Substitutions in a nanobody against a bacterial helix-turn-helix transcriptional regulator

Target, a bacterial helix-turn-helix transcriptional regulator: MPPVNDSPPETVPLLDLSEVLDALSDETRRRILLRLMGADFCCSSFQDLGPKTRLTYHFARLQHSGLIRVTKSGRRRILSLRGEEVEDRFPGVLRSVLESMTDADAAPTREARPATEI

Starting nanobody, numbered sequentially along the chain: QVQLQQSGGGLVQAGGSLRLSCAASGRTSSIRSVGWFRQAPGKEREFVGGIDLKVGVTTYADSVRGRFTISRDDAKATVYLQMNSLKPEDTAVYYCATHLEFVYRLREENFDIWGQGTQVTVSS

Folding the sequences together gives this model.
């Protein structure tokens, strides 16, 4: 009973090592990926990493490289890390990059500590 | 082997604070990351935040970012979840969990070792 001519066009980009390495060369893109290790996030969750115009460019580069998947959830675009897929295709590449980052390379917690004295 | 012992939950009024502890015992040098999860009654368990103990990076769910902070005391093999500005919707059983090998995503299915859970109740 599947309808003729009705096929959902969900094509995930083929992983290319040069595109993956190029996407990984930028510090902001690496920080985005580190955050996505924790959970899926919408684009607004990254506003501390730079101006919106530059972040939009970085999300597009990450999506084009295949490092992230972007899906819609209501009015929002949700980013998720394709870490296992990249690891299966290029063992050790993404992992070594992420493991080489330090606290100085990661997005710091910027919020002022609340006054907690009584 | 690795075991996780939780402490620090309880009842608190909205706007208040609690600190949860997740103390590891056994082969604690093999712990790579600690994740915090919570499960409210009738809901699926959800990610709260996590820390990669090798890199030191913390990540938080959007619902708690800016209110919750993860820290660690390596000498005590303990990870803390400081919860500030608590809201009634933060009411849940909180779990810490860990995995022994690198994982790309701190999703529930990637964690092998879980703490026993700690009830946090935030009254309005």
């Amino acid at each position: 009973m599947p309808p003729v001519n009705d096929s959902p066009p969900e094509t995930v980009p083929l992983l290319d090592l040069s595109e993956v390495l190029d996407a990984l060369s930028d510090e902001t893109r690496r920080r985005i990926l580190l955050r996505l290790m924790g959970a899926d996030f919408c684009c607004s969750s990254f506003q501390d990493l730079g101006p919106k115009t530059r972040l939009t460019y970085h999300f597009a580069r990450l999506q084009h490289s295949g490092l992230i998947r972007v899906t819609k959830s209501g009015r929002r675009r949700i980013l998720s890390l394709r870490g296992e897929e990249v690891e299966d295709r290029f063992p050790g590449v993404l992992r070594s990059v992420l493991e080489s980052m330090t606290d100085a390379d990661a997005a710091p917690t910027r919020e002022a500590r609340p006054a907690t004295e009584i | 082997q690795v075991q996780l012992q939780q402490s620090g939950g309880g009842l608190v009024q909205a706007g208040g604070s609690l600190r949860l502890s997740c103390a590891a015992s056994g082969r604690t040098s093999s712990i790579r990351s600690v994740g915090w999860f919570r499960q409210a009654p009738g809901k699926e368990r959800e990610f709260v935040g996590g820390i990669d103990l090798k890199v030191g990076v913390t990540t938080y769910a959007d619902s708690v970012r800016g209110r919750f902070t993860i820290s660690r005391d390596d000498a005590k093999a303990t990870v803390y979840l400081q919860m500030n500005s608590l809201k009634p919707e933060d009411t849940a059983v909180y779990y810490c969990a860990t995995h022994l090998e690198f994982v790309y995503r701190l999703r529930e299915e990637n964690f092998d070792i879980w703490g026993q859970g700690t009830q946090v109740t935030v009254s309005s």

All structures and outcomes here are computed predictions, and real binding may differ.

Round 1 combined R32W in CDR1, T59L in CDR2 and Y104S in CDR3. The starting nanobody, the first reference, could not be placed reliably on the target, so the old residues had no known partners. The variant was a poorer predicted binder. Its placement was also uncertain, leaving no contacts to explain the decline.

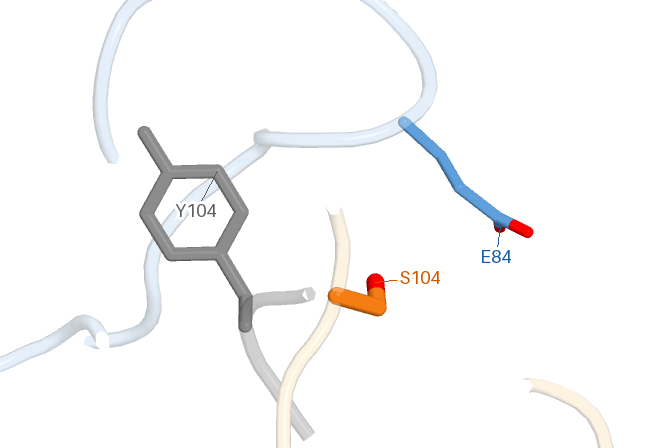
Y104S near target E84, with the old binder overlaid on the new pose, the old side chain in gray, the new in orange and target residues in blue. Here and below, any dashes link polar atoms that lie close in one sampled model; the text follows the consensus of the predictions, so the two can differ.

Round 2 tried D52N in CDR2, where the aspartate likewise had no established partner. This was predicted to be beneficial, and the variant became the reference. N52 made no lasting contact itself, but removing a negative charge may have eased the approach to an acidic part of the target.

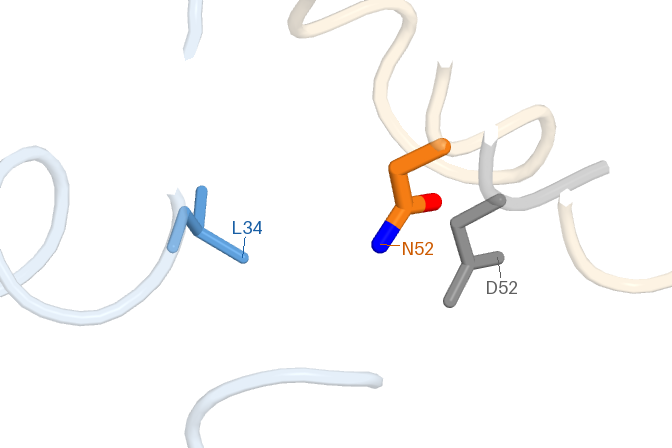
D52N with target L34.

In round 3, L106G removed a CDR3 side chain that rested against target M37 and G38, at a position hydrogen-bonded backbone to backbone with M37. The substitution was predicted to be highly damaging. The nanobody no longer settled in a clear position, probably because glycine offered no nonpolar surface and loosened the loop.

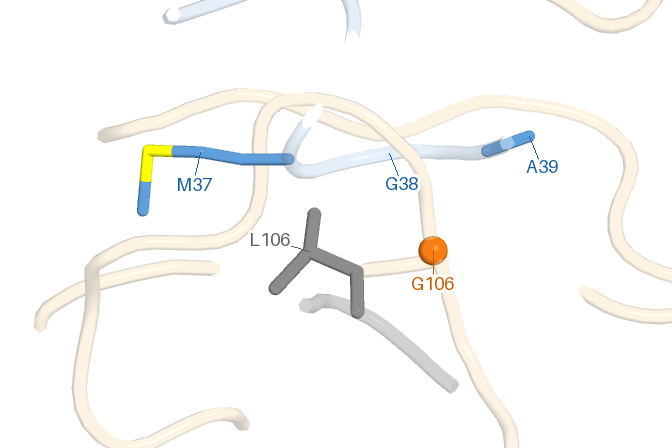
L106G with target M37, G38 and A39, the variant overlaid on the earlier pose.

Round 4 brought together V34T in CDR1, V55R in CDR2 and L100E in CDR3. Of the old residues, only V55 consistently touched the target, at M101. The result was a far better predicted binder and replaced the reference. R55 lay against target S100 and T102, while binder T34 and E100 had no regular partners. Binder V57 gained contact with target M101 and T102, and the backbone of binder T58 hydrogen-bonded to target D103. Binder T59 left target R35, and binder R32 moved away from the like-charged target R95. A better seating of CDR2 was a plausible cause, though no single substitution could be credited.

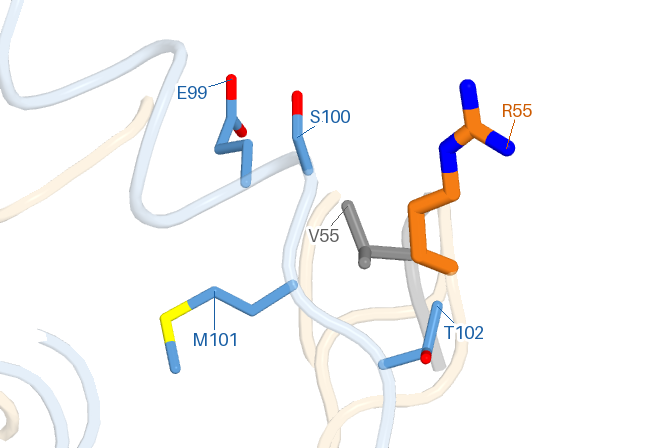
V55R with target E99, S100, M101 and T102, the old binder overlaid on the new pose.

Round 5 tested Y104L. This CDR3 tyrosine covered target L81, G83, E84, E87, L94, R95 and L98, hydrogen-bonding to E87 and the R95 backbone. The change was predicted to be neutral, and the reference was kept. Leucine retained only L81, G83 and L94, while binder N52 and K54 picked up target E99. Nonpolar filling may have been enough here, or the CDR2 gains may have offset the lost hydrogen bonds.

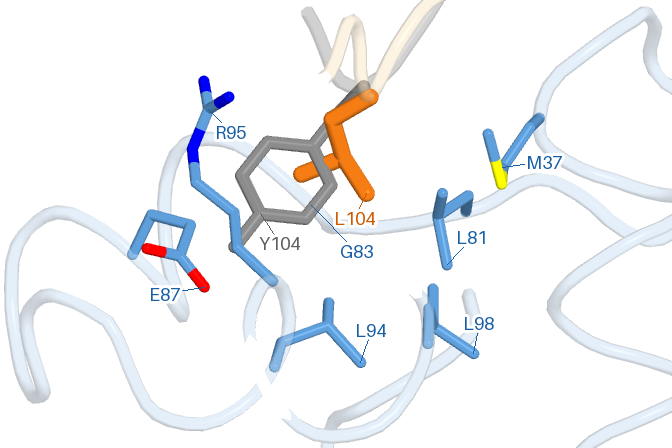
Y104L with target M37, L81, G83, E87, L94, R95 and L98.

In round 6, R55I replaced the arginine lying along target S100 and T102. A much poorer predicted binder resulted. The pose shifted, and isoleucine met target L34 and E99 instead. Binder V57 lost target M101 and T102, and binder T58 lost its backbone bond to target D103. The short, branched side chain apparently could not hold CDR2 where arginine had.

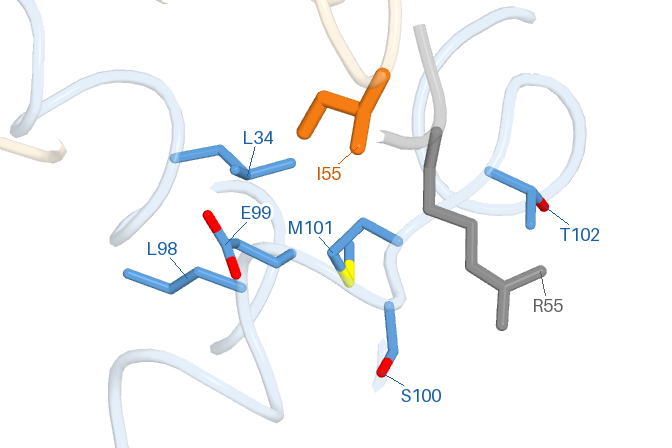
R55I with target L34, L98, E99, S100, M101 and T102.

Round 7 made V57K, changing a CDR2 valine nestled among target L34, M101 and T102. This was predicted to be strongly deleterious, and no dependable pose remained. A long, charged side chain was probably a poor fit for this largely nonpolar patch.

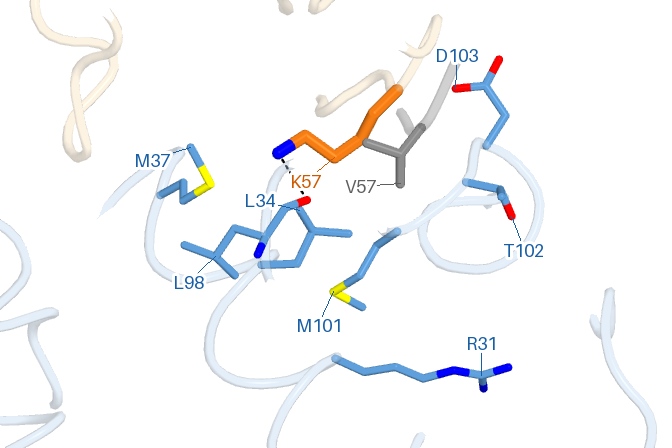
V57K with target residues including L34, M101 and T102.

Round 8 combined V57E, T59S and Y104F. In the reference, V57 occupied that same patch, T59 touched target L34, and Y104 spanned the site around target E87 and L94. Together the substitutions were predicted to be very damaging, and the placement became uncertain. A charge at binder position 57 was again a likely culprit, but the loss of the threonine methyl or tyrosine hydroxyl could have contributed.

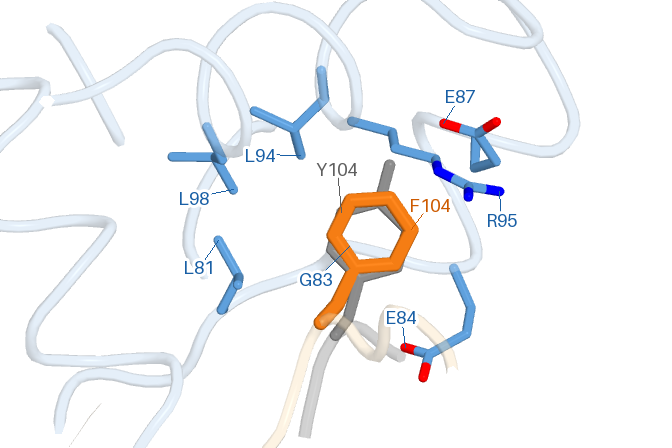
Y104F with target L81, G83, E84, E87, L94, R95 and L98.

Round 9 put serine in place of the leucine resting on target M37 and G38, as L106S. The variant was a far poorer predicted binder. Serine kept the backbone hydrogen bond to M37 but lost the packing, and in CDR2, R55 came away from target S100 and T102, and V57 from target M101. Taken with the glycine result, this suggested that leucine's nonpolar bulk steadied the whole interface.

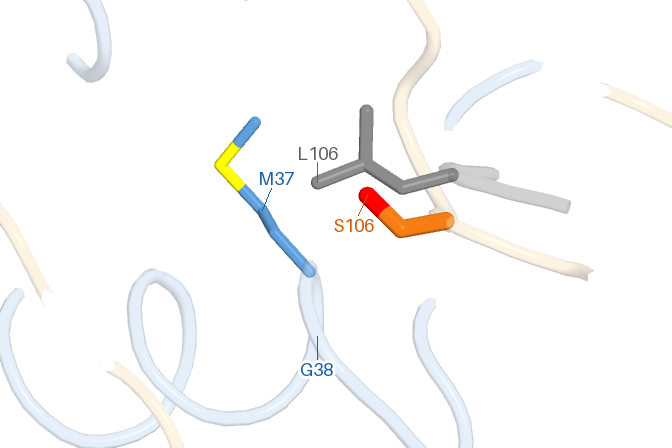
L106S with target M37 and G38.

Round 10 introduced H99A in CDR3, where the histidine had no persistent contact with the target. The substitution was predicted to be advantageous and was carried forward as the new reference. Alanine made no contact either, but binder N52 now touched and hydrogen-bonded to target E99, although binder R32 also drew near target R95. The benefit was presumably indirect, with the smaller residue perhaps letting the loops settle differently.

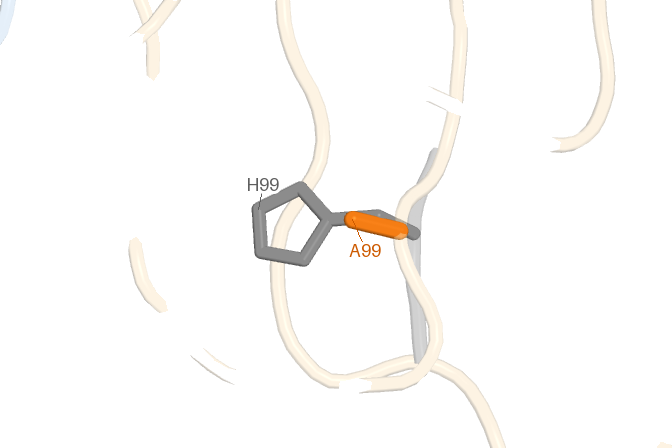
H99A, with no target residue close enough to be drawn.

In round 11, R32K altered a CDR1 arginine that formed a salt bridge with target E99 while sitting near the positive target R95. It was predicted to be tolerated, with no clear gain, so the reference stood. Lysine engaged neither residue, and binder N52 lost its hydrogen bond to target E99. Relief from repulsion may have balanced the lost attractions.

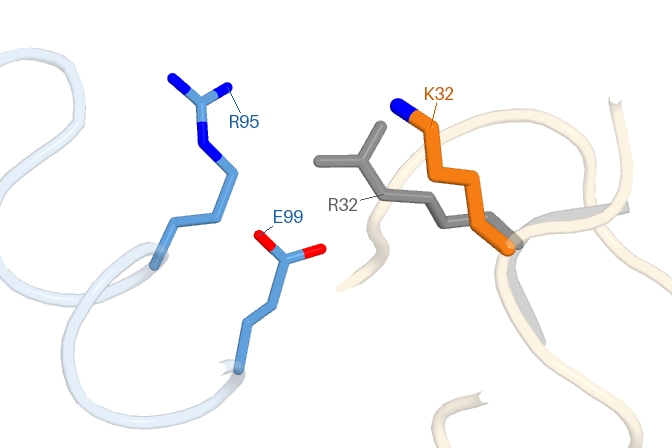
R32K with target R95 and E99.

Round 12 examined R55N. In this reference, the arginine lay against target S100 and T102 and hydrogen-bonded to the S100 backbone. The change was predicted to be deleterious. Asparagine bonded to the backbones of target L98, E99 and M101, but binder V57 lost target M101, and binder T58 lost its backbone bond to target D103. As with isoleucine, a shorter residue seemed to reseat CDR2, and the new hydrogen bonds did not make up for it.

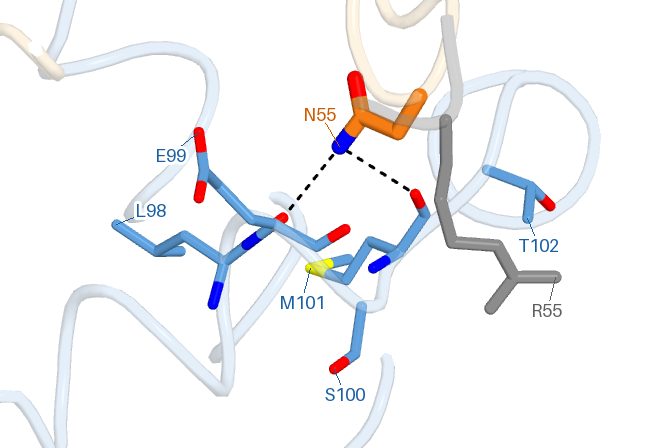
R55N with target L98, E99, S100, M101 and T102.

Round 13 joined N52D, R55T and Y104L. Beforehand, N52 hydrogen-bonded to target E99, R55 lay along target S100 and T102, and Y104 filled the site around target L94. This made a much poorer predicted binder. D52 lost contact, T55 only grazed target E99, T102 and D103, and L104 kept part of the tyrosine's packing. Because Y104L alone had been tolerated in an earlier reference, suspicion fell on CDR2, where aspartate could repel target E99 and threonine lacked arginine's reach.

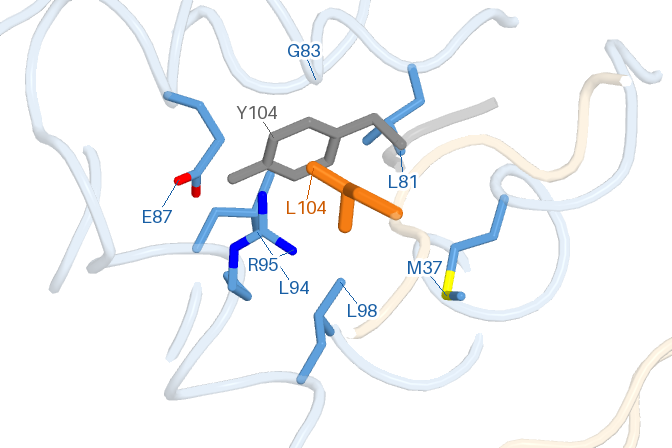
Y104L with target M37, L81, G83, E87, L94, R95 and L98.

Round 14 tried R32S, removing the arginine paired with target E99 and close to target R95. The predicted effect was neutral, and the reference was unchanged. Serine merely brushed target E99, and the hydrogen bond from binder N52 disappeared again. Like the lysine result, this implied that the salt bridge brought little net benefit with a like charge nearby.

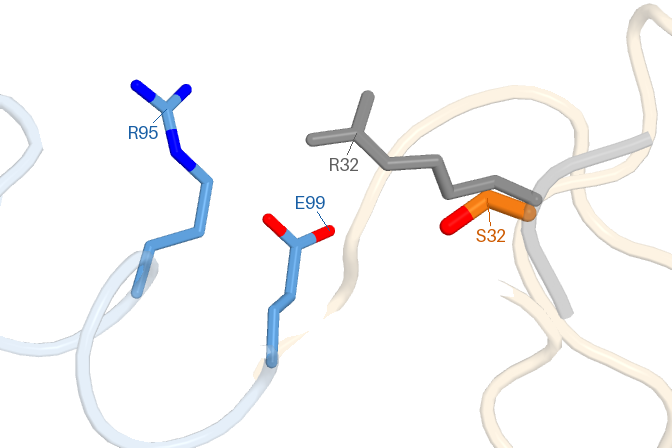
R32S with target R95 and E99.

Round 15 combined V57L, Y104L and L106E. The old residues sat, respectively, against target L34, M101 and T102, in the site around target L94, and on target M37 and G38. The set was predicted to be severely damaging. L57 kept valine's partners, L104 touched only target G83, E87 and L94, and E106 held on to target M37 but lost G38. Binder R55 also left target T102. Glutamate in place of a nonpolar anchor fitted the earlier losses at binder position 106, although its effect was not isolated.

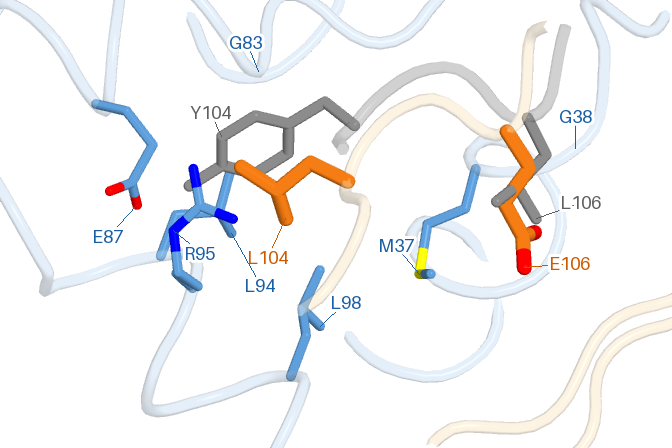
Y104L and L106E with target M37, G38, G83, E87, L94, R95 and L98.

The best design was the reference from round 10, carrying V34T, D52N, V55R, H99A and L100E. It was a far better predicted binder than the start, with a confidently modelled interface.

Final nanobody: QVQLQQSGGGLVQAGGSLRLSCAASGRTSSIRSTGWFRQAPGKEREFVGGINLKRGVTTYADSVRGRFTISRDDAKATVYLQMNSLKPEDTAVYYCATAEEFVYRLREENFDIWGQGTQVTVSS

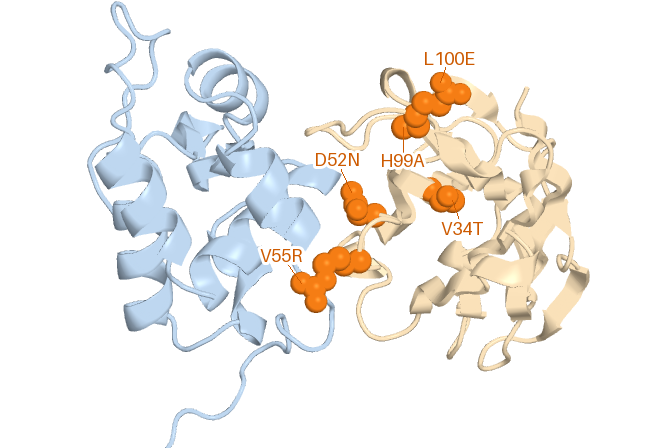
The final complex, with the target in pale blue, the binder in pale orange and side chains that differ from the start as orange spheres.

Overall, the predictions favored a binder anchored by both CDR2 and CDR3. In CDR2, they favored a long arginine at position 55 along target S100 and T102, a compact nonpolar valine at 57 against target L34, M101 and T102, and an uncharged asparagine at 52 beside target E99. In CDR3, they favored leucine at 106 on target M37 and G38, and a sizeable hydrophobic residue at 104, either tyrosine or leucine, near target L81 and L94. Alanine was preferred to histidine at binder position 99, while position 32 accepted arginine, lysine or serine. Binder F102 packed against target M37 and L98, and binder R105 and R107 formed salt bridges with target E84 and D40, but these positions were never varied.

The changes to avoid, by these predictions, were shorter residues at binder position 55, charge at 57, aspartate at 52, and small or polar residues at 106. Preserving the fit of these anchors appeared to matter more than adding hydrogen bonds.